Student: The target is a DUF721 domain-containing protein from Inhella: MSGPRYLHRPLRPTVPAAVPVSQALQAHAGLVHLTQMAQAAQARLTTVKKGLPVSMHGSLVAGAVDEEGWTLLVTSAAAAAKLRQFQPQLQALLQARFGPGLLRIKRTV
The starting nanobody, numbered sequentially along its chain, is: EVQLVESGGGLVQAGESLRLSCAASGSIANAQYIGWYRQPPGKQREGVAAIDKDGKPSYAESVKGRFAISKANAKNTVYLQMNSLRPEDTAVYYCKVILDDDRYWGQGTQVTVSS

Backbone model:
């Protein structure tokens, strides 16, 4: 058990071994990172929906946000084809809010 | 295969300008993406400016109005004009090109802005 934080209760044989502080910090950092990625993906999806008819909103799933831009996942081939016609306007909306990047449109399955 | 070499970095005072160049060893006329990125000390690399396949530029909010990206296809070179530089612009600047779905990076050039 490293660091100044000690449990008041003594460690017992049935208590799981203490996790090293560095391992616990890595696990917490991983959870924070995942949450930030999910929030970023949702913000991009929300912005994309502003540029689309409501009828198209249900076929969209937030995809990855990375250094090159944004992925929008689409649940059907018909929706993907229609969405590609909006790609320039949607990319411009995302760029106006989030800076440089490409909008990639991919099917889920 | 395309190689990218950045140049034009250096030490400047706040408020001054620099022009970065990214020379490509082959044609970038049909690039799907051309971008400048920067990595500030102790921070993650972030996008600064980009040109899409239609030649339309886009910028990070922190640099809009101060930076301008361009390309000269005849010279196979990408530029980043950086005006009104601030200490927070201090970073290693990298160029990136996507051509035929392959990604190419430069090695980076250091920009340091002192107050």
């Amino acid at each position: 058990m490293s660091g100044p934080r000690y449990l008041h209760r003594p460690l017992r044989p049935t208590v799981p071994a203490a996790v090293p502080v560095s391992q616990a910090l890595q696990a917490h950092a991983g959870l924070v990172h995942l949450t930030q990625m999910a929030q970023a993906a949702q913000a991009r999806l929300t912005t994309v929906k502003k540029g689309l008819p409501v009828s198209m909103h249900g076929s969209l799933v937030a995809g990855a946000v990375d250094e090159e831009g944004w992925t929008l996942l689409v649940t059907s081939a018909a929706a993907a084809a229609k969405l590609r016609q909006f790609q320039p306007q949607l990319q411009a909306l995302l760029q106006a809010r989030f800076g440089p990047g490409l909008l990639r449109i991919k099917r889920t399955v | 295969e395309v190689q990218l070499v950045e140049s034009g970095g250096g030490l400047v005072q706040a408020g001054e300008s620099l022009r970065l160049s990214c020379a490509a060893s082959g044609s970038i006329a049909n690039a799907q993406y051309i971008g400048w990125y920067r990595q500030p000390p102790g921070k993650q690399r972030e996008g600064v400016a980009a040109i899409d396949k239609d030649g339309k530029p886009s910028y990070a909010e922190s640099v809009k109005g101060r930076f301008a990206i361009s390309k000269a296809n005849a010279k196979n070179t990408v530029y980043l004009q950086m005006n009104s530089l601030r200490p927070e612009d201090t970073a290693v600047y990298y160029c990136k090109v996507i051509l035929d779905d392959d990604r190419y990076w430069g090695q980076g050039t250091q920009v340091t802005v002192s107050s």

Tutor: All structures and effects here are computed predictions, with no experimental test behind them.

Student: The first round is Y33L/K56N. Binder Y33, in CDR1, packs against target L102, and K56, in CDR2, grazes target A92. What happens?

Tutor: The pair is predicted to strengthen binding and becomes the parent sequence. L33 touches target G101 as well as L102, binder Q32 and I98 also reach L102, and N56 has no steady contact. The smaller leucine may let its neighbors close in, though either replacement could be responsible.

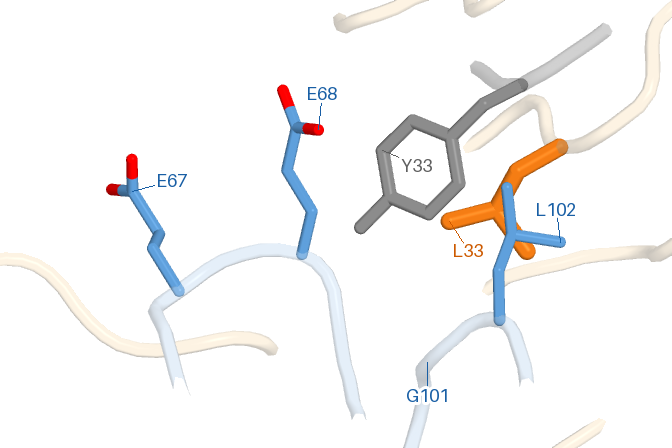
Y33L near target E67, E68, G101 and L102, with the old side chain gray, the new one orange and the target blue. Only one of the repeated predictions is pictured each time, with dashes for its possible hydrogen bonds; the text counts only contacts that most of the models share.

Student: What about Q32E/L33R, where both old residues lie against target L102?

Tutor: Predicted binding weakens sharply, and no reliable pose emerges. Charged groups probably suit this nonpolar contact poorly. The parent sequence stays, as it does whenever a round brings no gain.

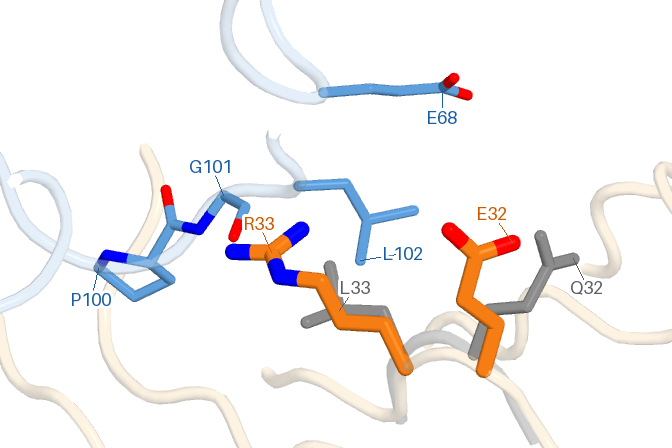
Q32E/L33R overlaid on the parent pose, near target G101 and L102.

Student: Next is Y59K/K96Y. Y59 brushes target G99 and P100, while K96, in CDR3, forms a salt bridge with target E68.

Tutor: These are predicted to destabilize the complex severely, leaving its arrangement uncertain. Tyrosine cannot supply the positive charge that pairs with E68, a likely cost, although Y59K may also matter.

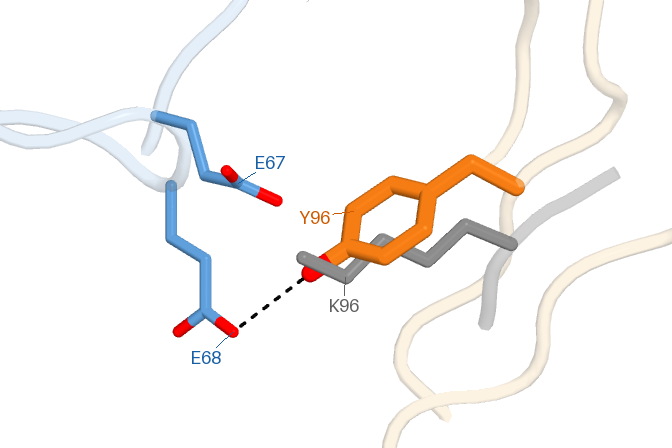
K96Y beside target E67 and E68.

Student: And L33F/I98E? L33 sits on target G101 and L102, and I98, in CDR3, on target E68 and L102.

Tutor: Binding is predicted to be much weaker, with no dependable pose. Glutamate at 98 could repel E68, and phenylalanine may crowd the spot that leucine fits.

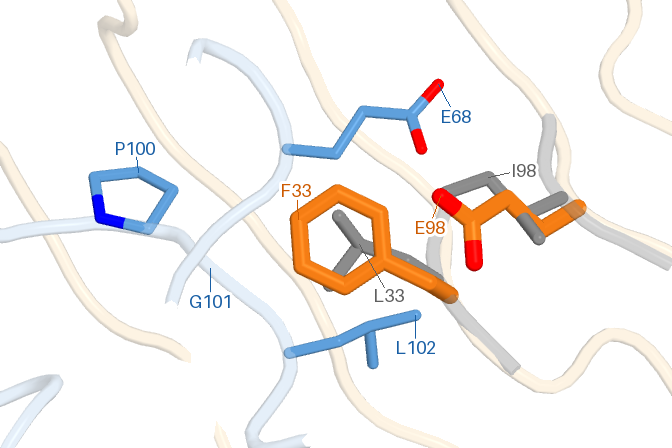
L33F/I98E overlaid on the parent pose, near target E68, G101 and L102.

Student: How does S58N fare alone? This CDR2 serine packs against target Q95.

Tutor: It is predicted to weaken binding greatly, and the binder finds no convincing placement. Asparagine is still polar but larger, which suggests little room here, where the target's helix gives way to a loop.

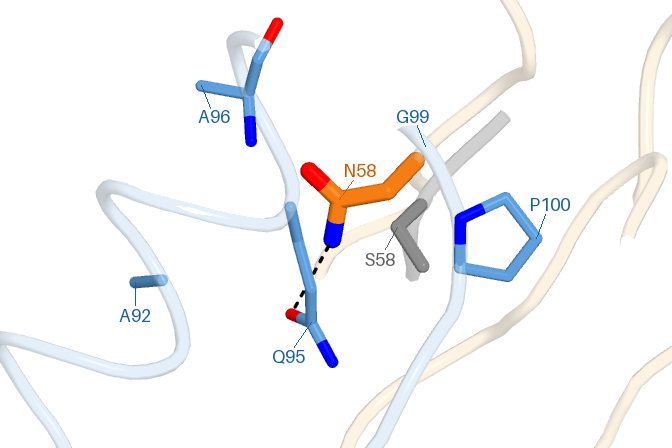
S58N near target Q95, G99 and P100.

Student: Take S58Y/Y59W, replacing that serine on Q95 and the tyrosine skimming target G99 and P100.

Tutor: The prediction is a strongly destabilized complex without a clear pose. Both side chains grow, and crowding at 58 would fit the previous round.

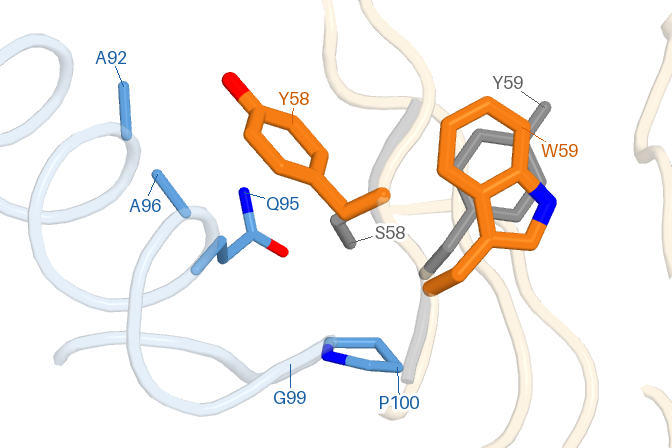
S58Y/Y59W near target Q95, A96, G99 and P100.

Student: Then D52G/S58N. D52, in CDR2, hydrogen-bonds to target Q91, and S58 rests on Q95.

Tutor: Predicted binding is again far weaker, with the pose unresolved. Glycine has no side chain for that hydrogen bond, but S58N is very costly alone, so this says little about position 52.

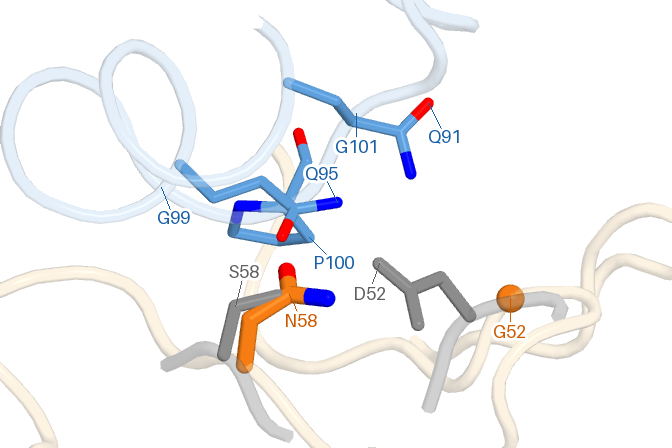
D52G/S58N near target Q91, Q95 and P100.

Student: What does Q32F do to the glutamine touching target L102?

Tutor: It is predicted to leave binding about the same, so Q32 stays. Phenylalanine also packs on L102, and binder D52 gains a hydrogen bond to target Q95, without net benefit.

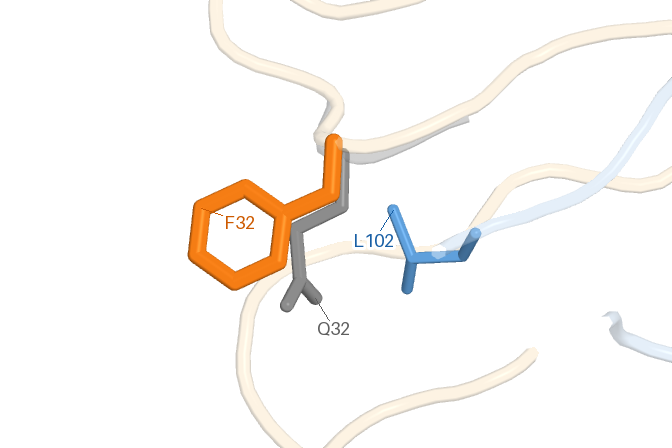
Q32F beside target L102.

Student: Now I98T, at the isoleucine contacting target E68 and L102.

Tutor: This replacement is predicted to stabilize the complex and joins the parent sequence. Threonine keeps both contacts and adds a hydrogen bond to E68, while binder K96 stops packing against that glutamate. A hydroxyl plus a methyl plausibly suits a spot between an acid and a leucine.

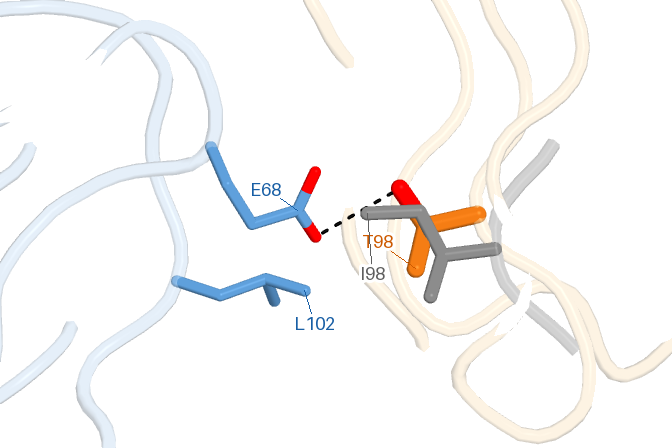
I98T with target E68 and L102.

Student: What of L33Q/R103E? L33 covers target G101 and L102, and R103, in CDR3, lies against target E68.

Tutor: A large weakening of binding is predicted, with no trustworthy pose. Glutamine makes a nonpolar contact polar, and the charge reversal puts an acid beside E68. Either could be the cause.

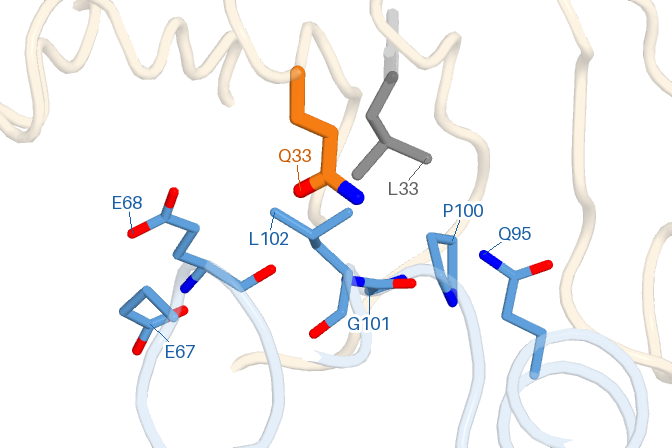
L33Q near target G101 and L102.

Student: Consider T98I/D102K. T98 hydrogen-bonds to target E68 and touches target L102, whereas the binder's own D102 has no steady contact.

Tutor: Together they are predicted to destabilize the complex substantially. I98 packs only on E68, without the hydrogen bond, and K96 packs there again. Q32 loses target L102, and L33 loses G101. The drop exceeds the earlier gain from threonine, so D102K may contribute, although the lysine makes no steady contact.

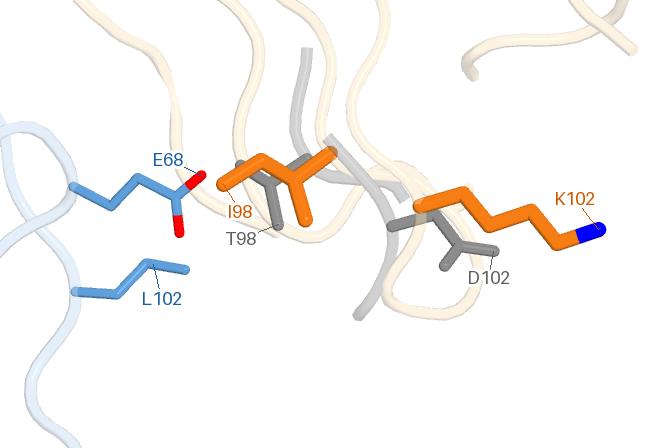
T98I/D102K with target E68 and L102.

Student: And K53A, at a CDR2 lysine with no lasting target contact?

Tutor: Predicted binding is essentially unchanged, and K53 is kept. Alanine also stays clear of the target, so the position seems to contribute little.

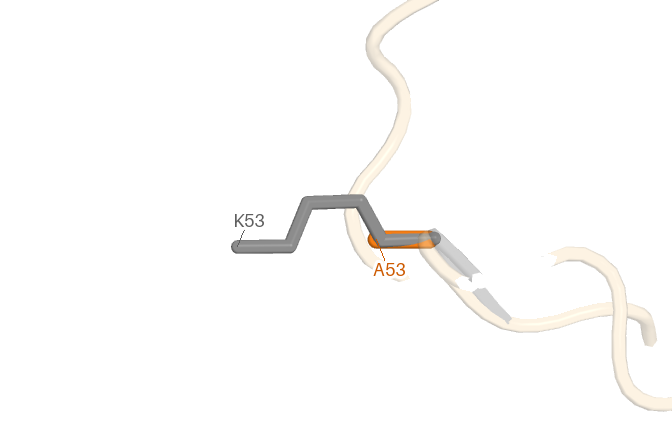
K53A, with no target residue close enough to show.

Student: How about Q32W, again at the glutamine on target L102?

Tutor: Tryptophan is predicted to weaken binding drastically, and no credible pose remains. Phenylalanine was tolerated in an earlier parent sequence, so the larger double ring may exceed the available space.

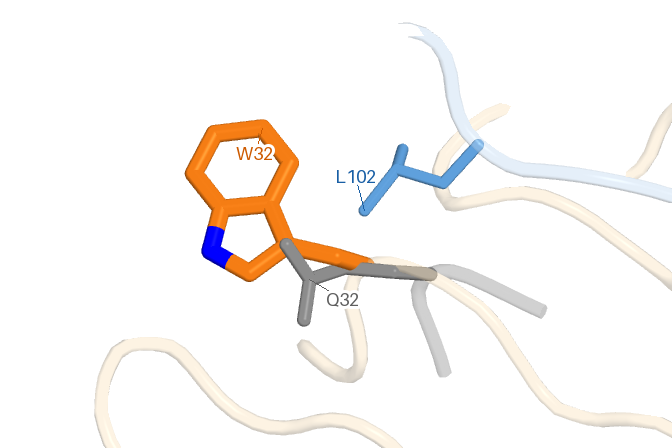
Q32W beside target L102.

Student: Next comes L33E/S58T, changing the leucine on target G101 and L102 and the serine on target Q95.

Tutor: The complex is predicted to be far less stable, with no settled pose. A carboxylate is probably a poor partner for L102, and threonine's extra methyl may crowd position 58.

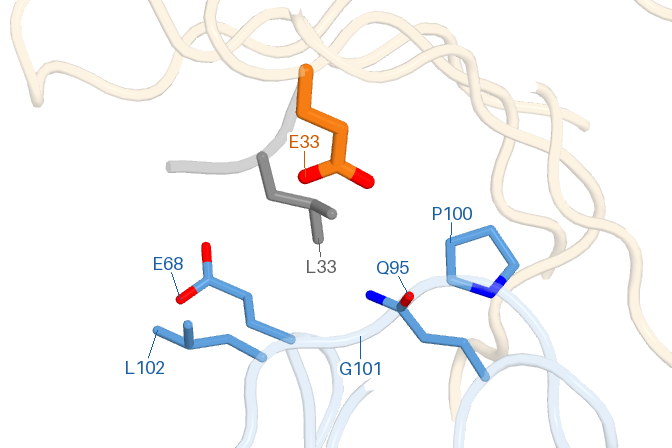
L33E near target P100, G101 and L102.

Student: What about D52L? In this parent sequence, D52 only lightly touches target Q91 and Q95.

Tutor: It is predicted to weaken binding heavily, leaving the placement uncertain. Leucine cannot hydrogen-bond with those glutamines, so even a light polar contact may matter here.

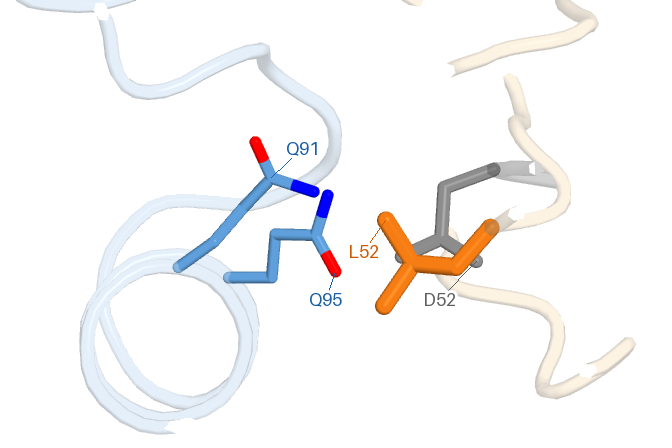
D52L with target Q91 and Q95.

Student: Then P57L/D102L, in the binder's CDR2 and CDR3. Neither old residue steadily touches the target.

Tutor: Binding is predicted to strengthen, and both enter the parent sequence. Neither leucine makes a steady contact, but S58 now packs on target G99. Removing the neighboring proline might let the backbone adjust, though the contacts do not establish which replacement helps or why.

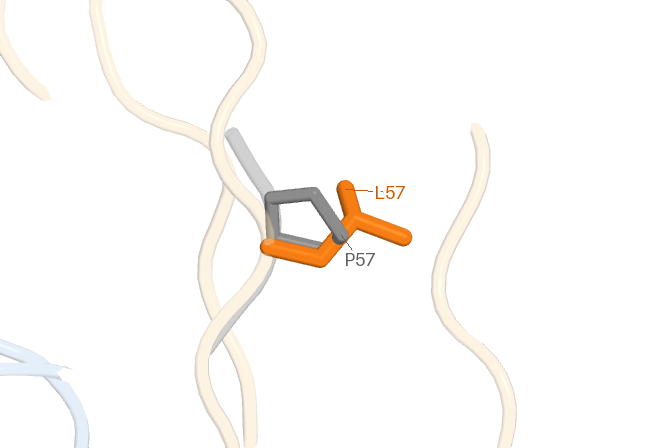
P57L, with no target residue near enough to draw.

Student: And N56K/S58T? N56 grazes target A92 and Q95, and S58 nestles against target Q95, G99 and P100.

Tutor: These are predicted to destabilize the complex greatly, with no reliable pose. Lysine was compatible with a pose in the starting design, so suspicion falls more on threonine, though it is never tried alone.

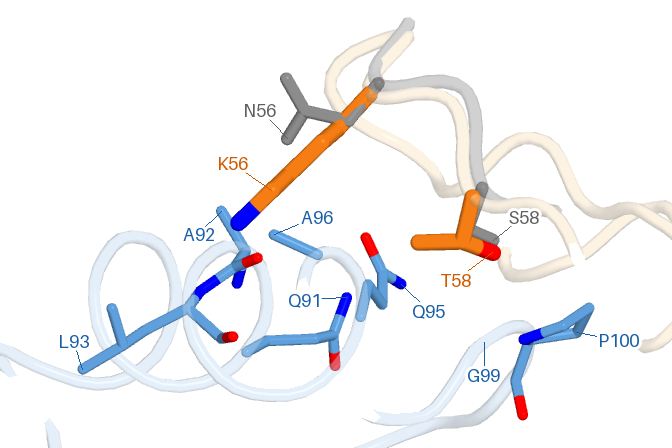
N56K/S58T overlaid on the parent pose, near target A92, Q95, G99 and P100.

Student: What does N56D/S58I do at those same contacts?

Tutor: Much weaker binding is predicted, again without a defined pose. The effect of aspartate cannot be separated, but isoleucine fits the pattern that every larger residue tried at 58 accompanies a steep loss.

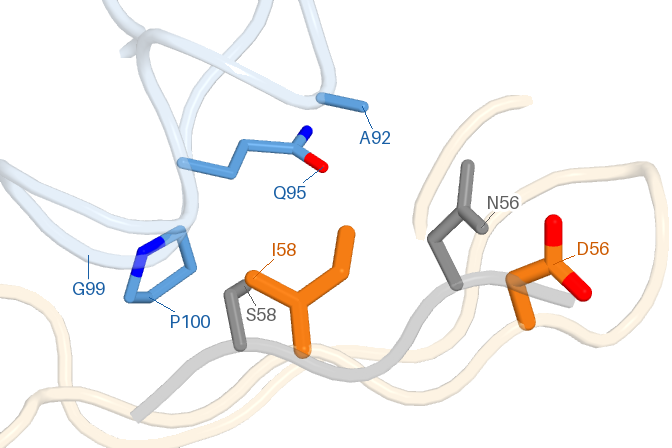
N56D/S58I near target A92, Q95, G99 and P100.

Student: Now L33Y/Y59R. L33 packs on target G101 and L102, and Y59 just reaches target G99 and P100.

Tutor: The pair is predicted to weaken binding markedly, and the binder shifts. Y33 contacts target E68 and L102, while R59 grazes P100. Binder A50 moves from P100 to L102, and N56 and the L57 backbone hydrogen-bond to target Q87 and Q91, respectively. However, Q32 leaves L102 and D52 loses its bond to Q91. The bulkier tyrosine may force a poorer fit, though arginine could contribute.

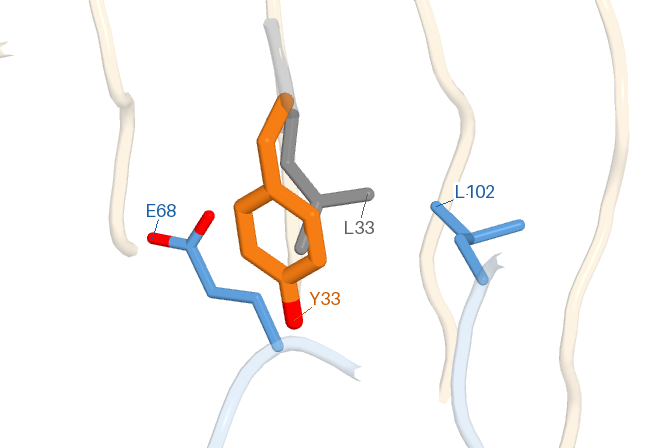
L33Y near target E68 and L102, with the parent binder overlaid on the new pose.

Student: Which design is best overall?

Tutor: The one carrying Y33L/K56N/P57L/I98T/D102L: EVQLVESGGGLVQAGESLRLSCAASGSIANAQLIGWYRQPPGKQREGVAAIDKDGNLSYAESVKGRFAISKANAKNTVYLQMNSLRPEDTAVYYCKVTLDDLRYWGQGTQVTVSS

It is predicted to bind much more strongly than the starting nanobody, with moderate confidence in the modelled interface.

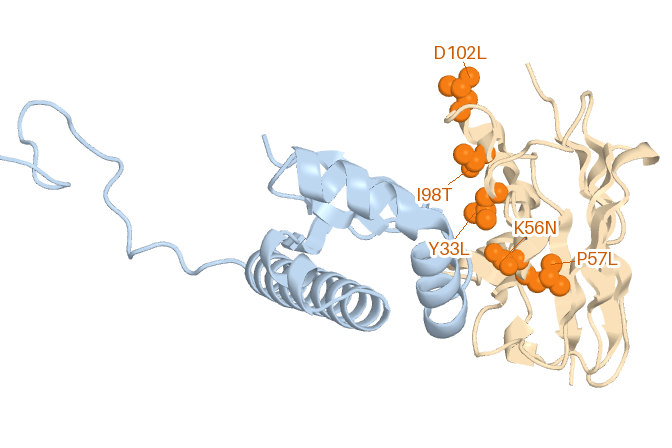
The final complex, with the target pale blue, the binder pale orange and the changed side chains as orange spheres.

Student: So what does this target want from a binder?

Tutor: The predictions favor modestly sized side chains around target G101 and L102: leucine at binder position 33, glutamine or phenylalanine at 32, and threonine at 98, although its hydrogen bond to E68 is not evident in the final model. The acidic loop takes positive partners, with binder R45 pairing with target E67, and K96 and R103 meeting E68. Framework Y37 and W105 also pack on E67.

Along the target's helix and the following loop, the predictions favor polar D52 for Q91 and Q95, and the small S58 against Q95, G99 and P100. Binder A50 rests on P100, and K64 hydrogen-bonds to the backbone of target A96. They disfavor enlarging 58, tryptophan at 32 and leucine at 52. On the less certain evidence of paired replacements, they also disfavor charged, polar or aromatic residues at 33 and acids facing E68.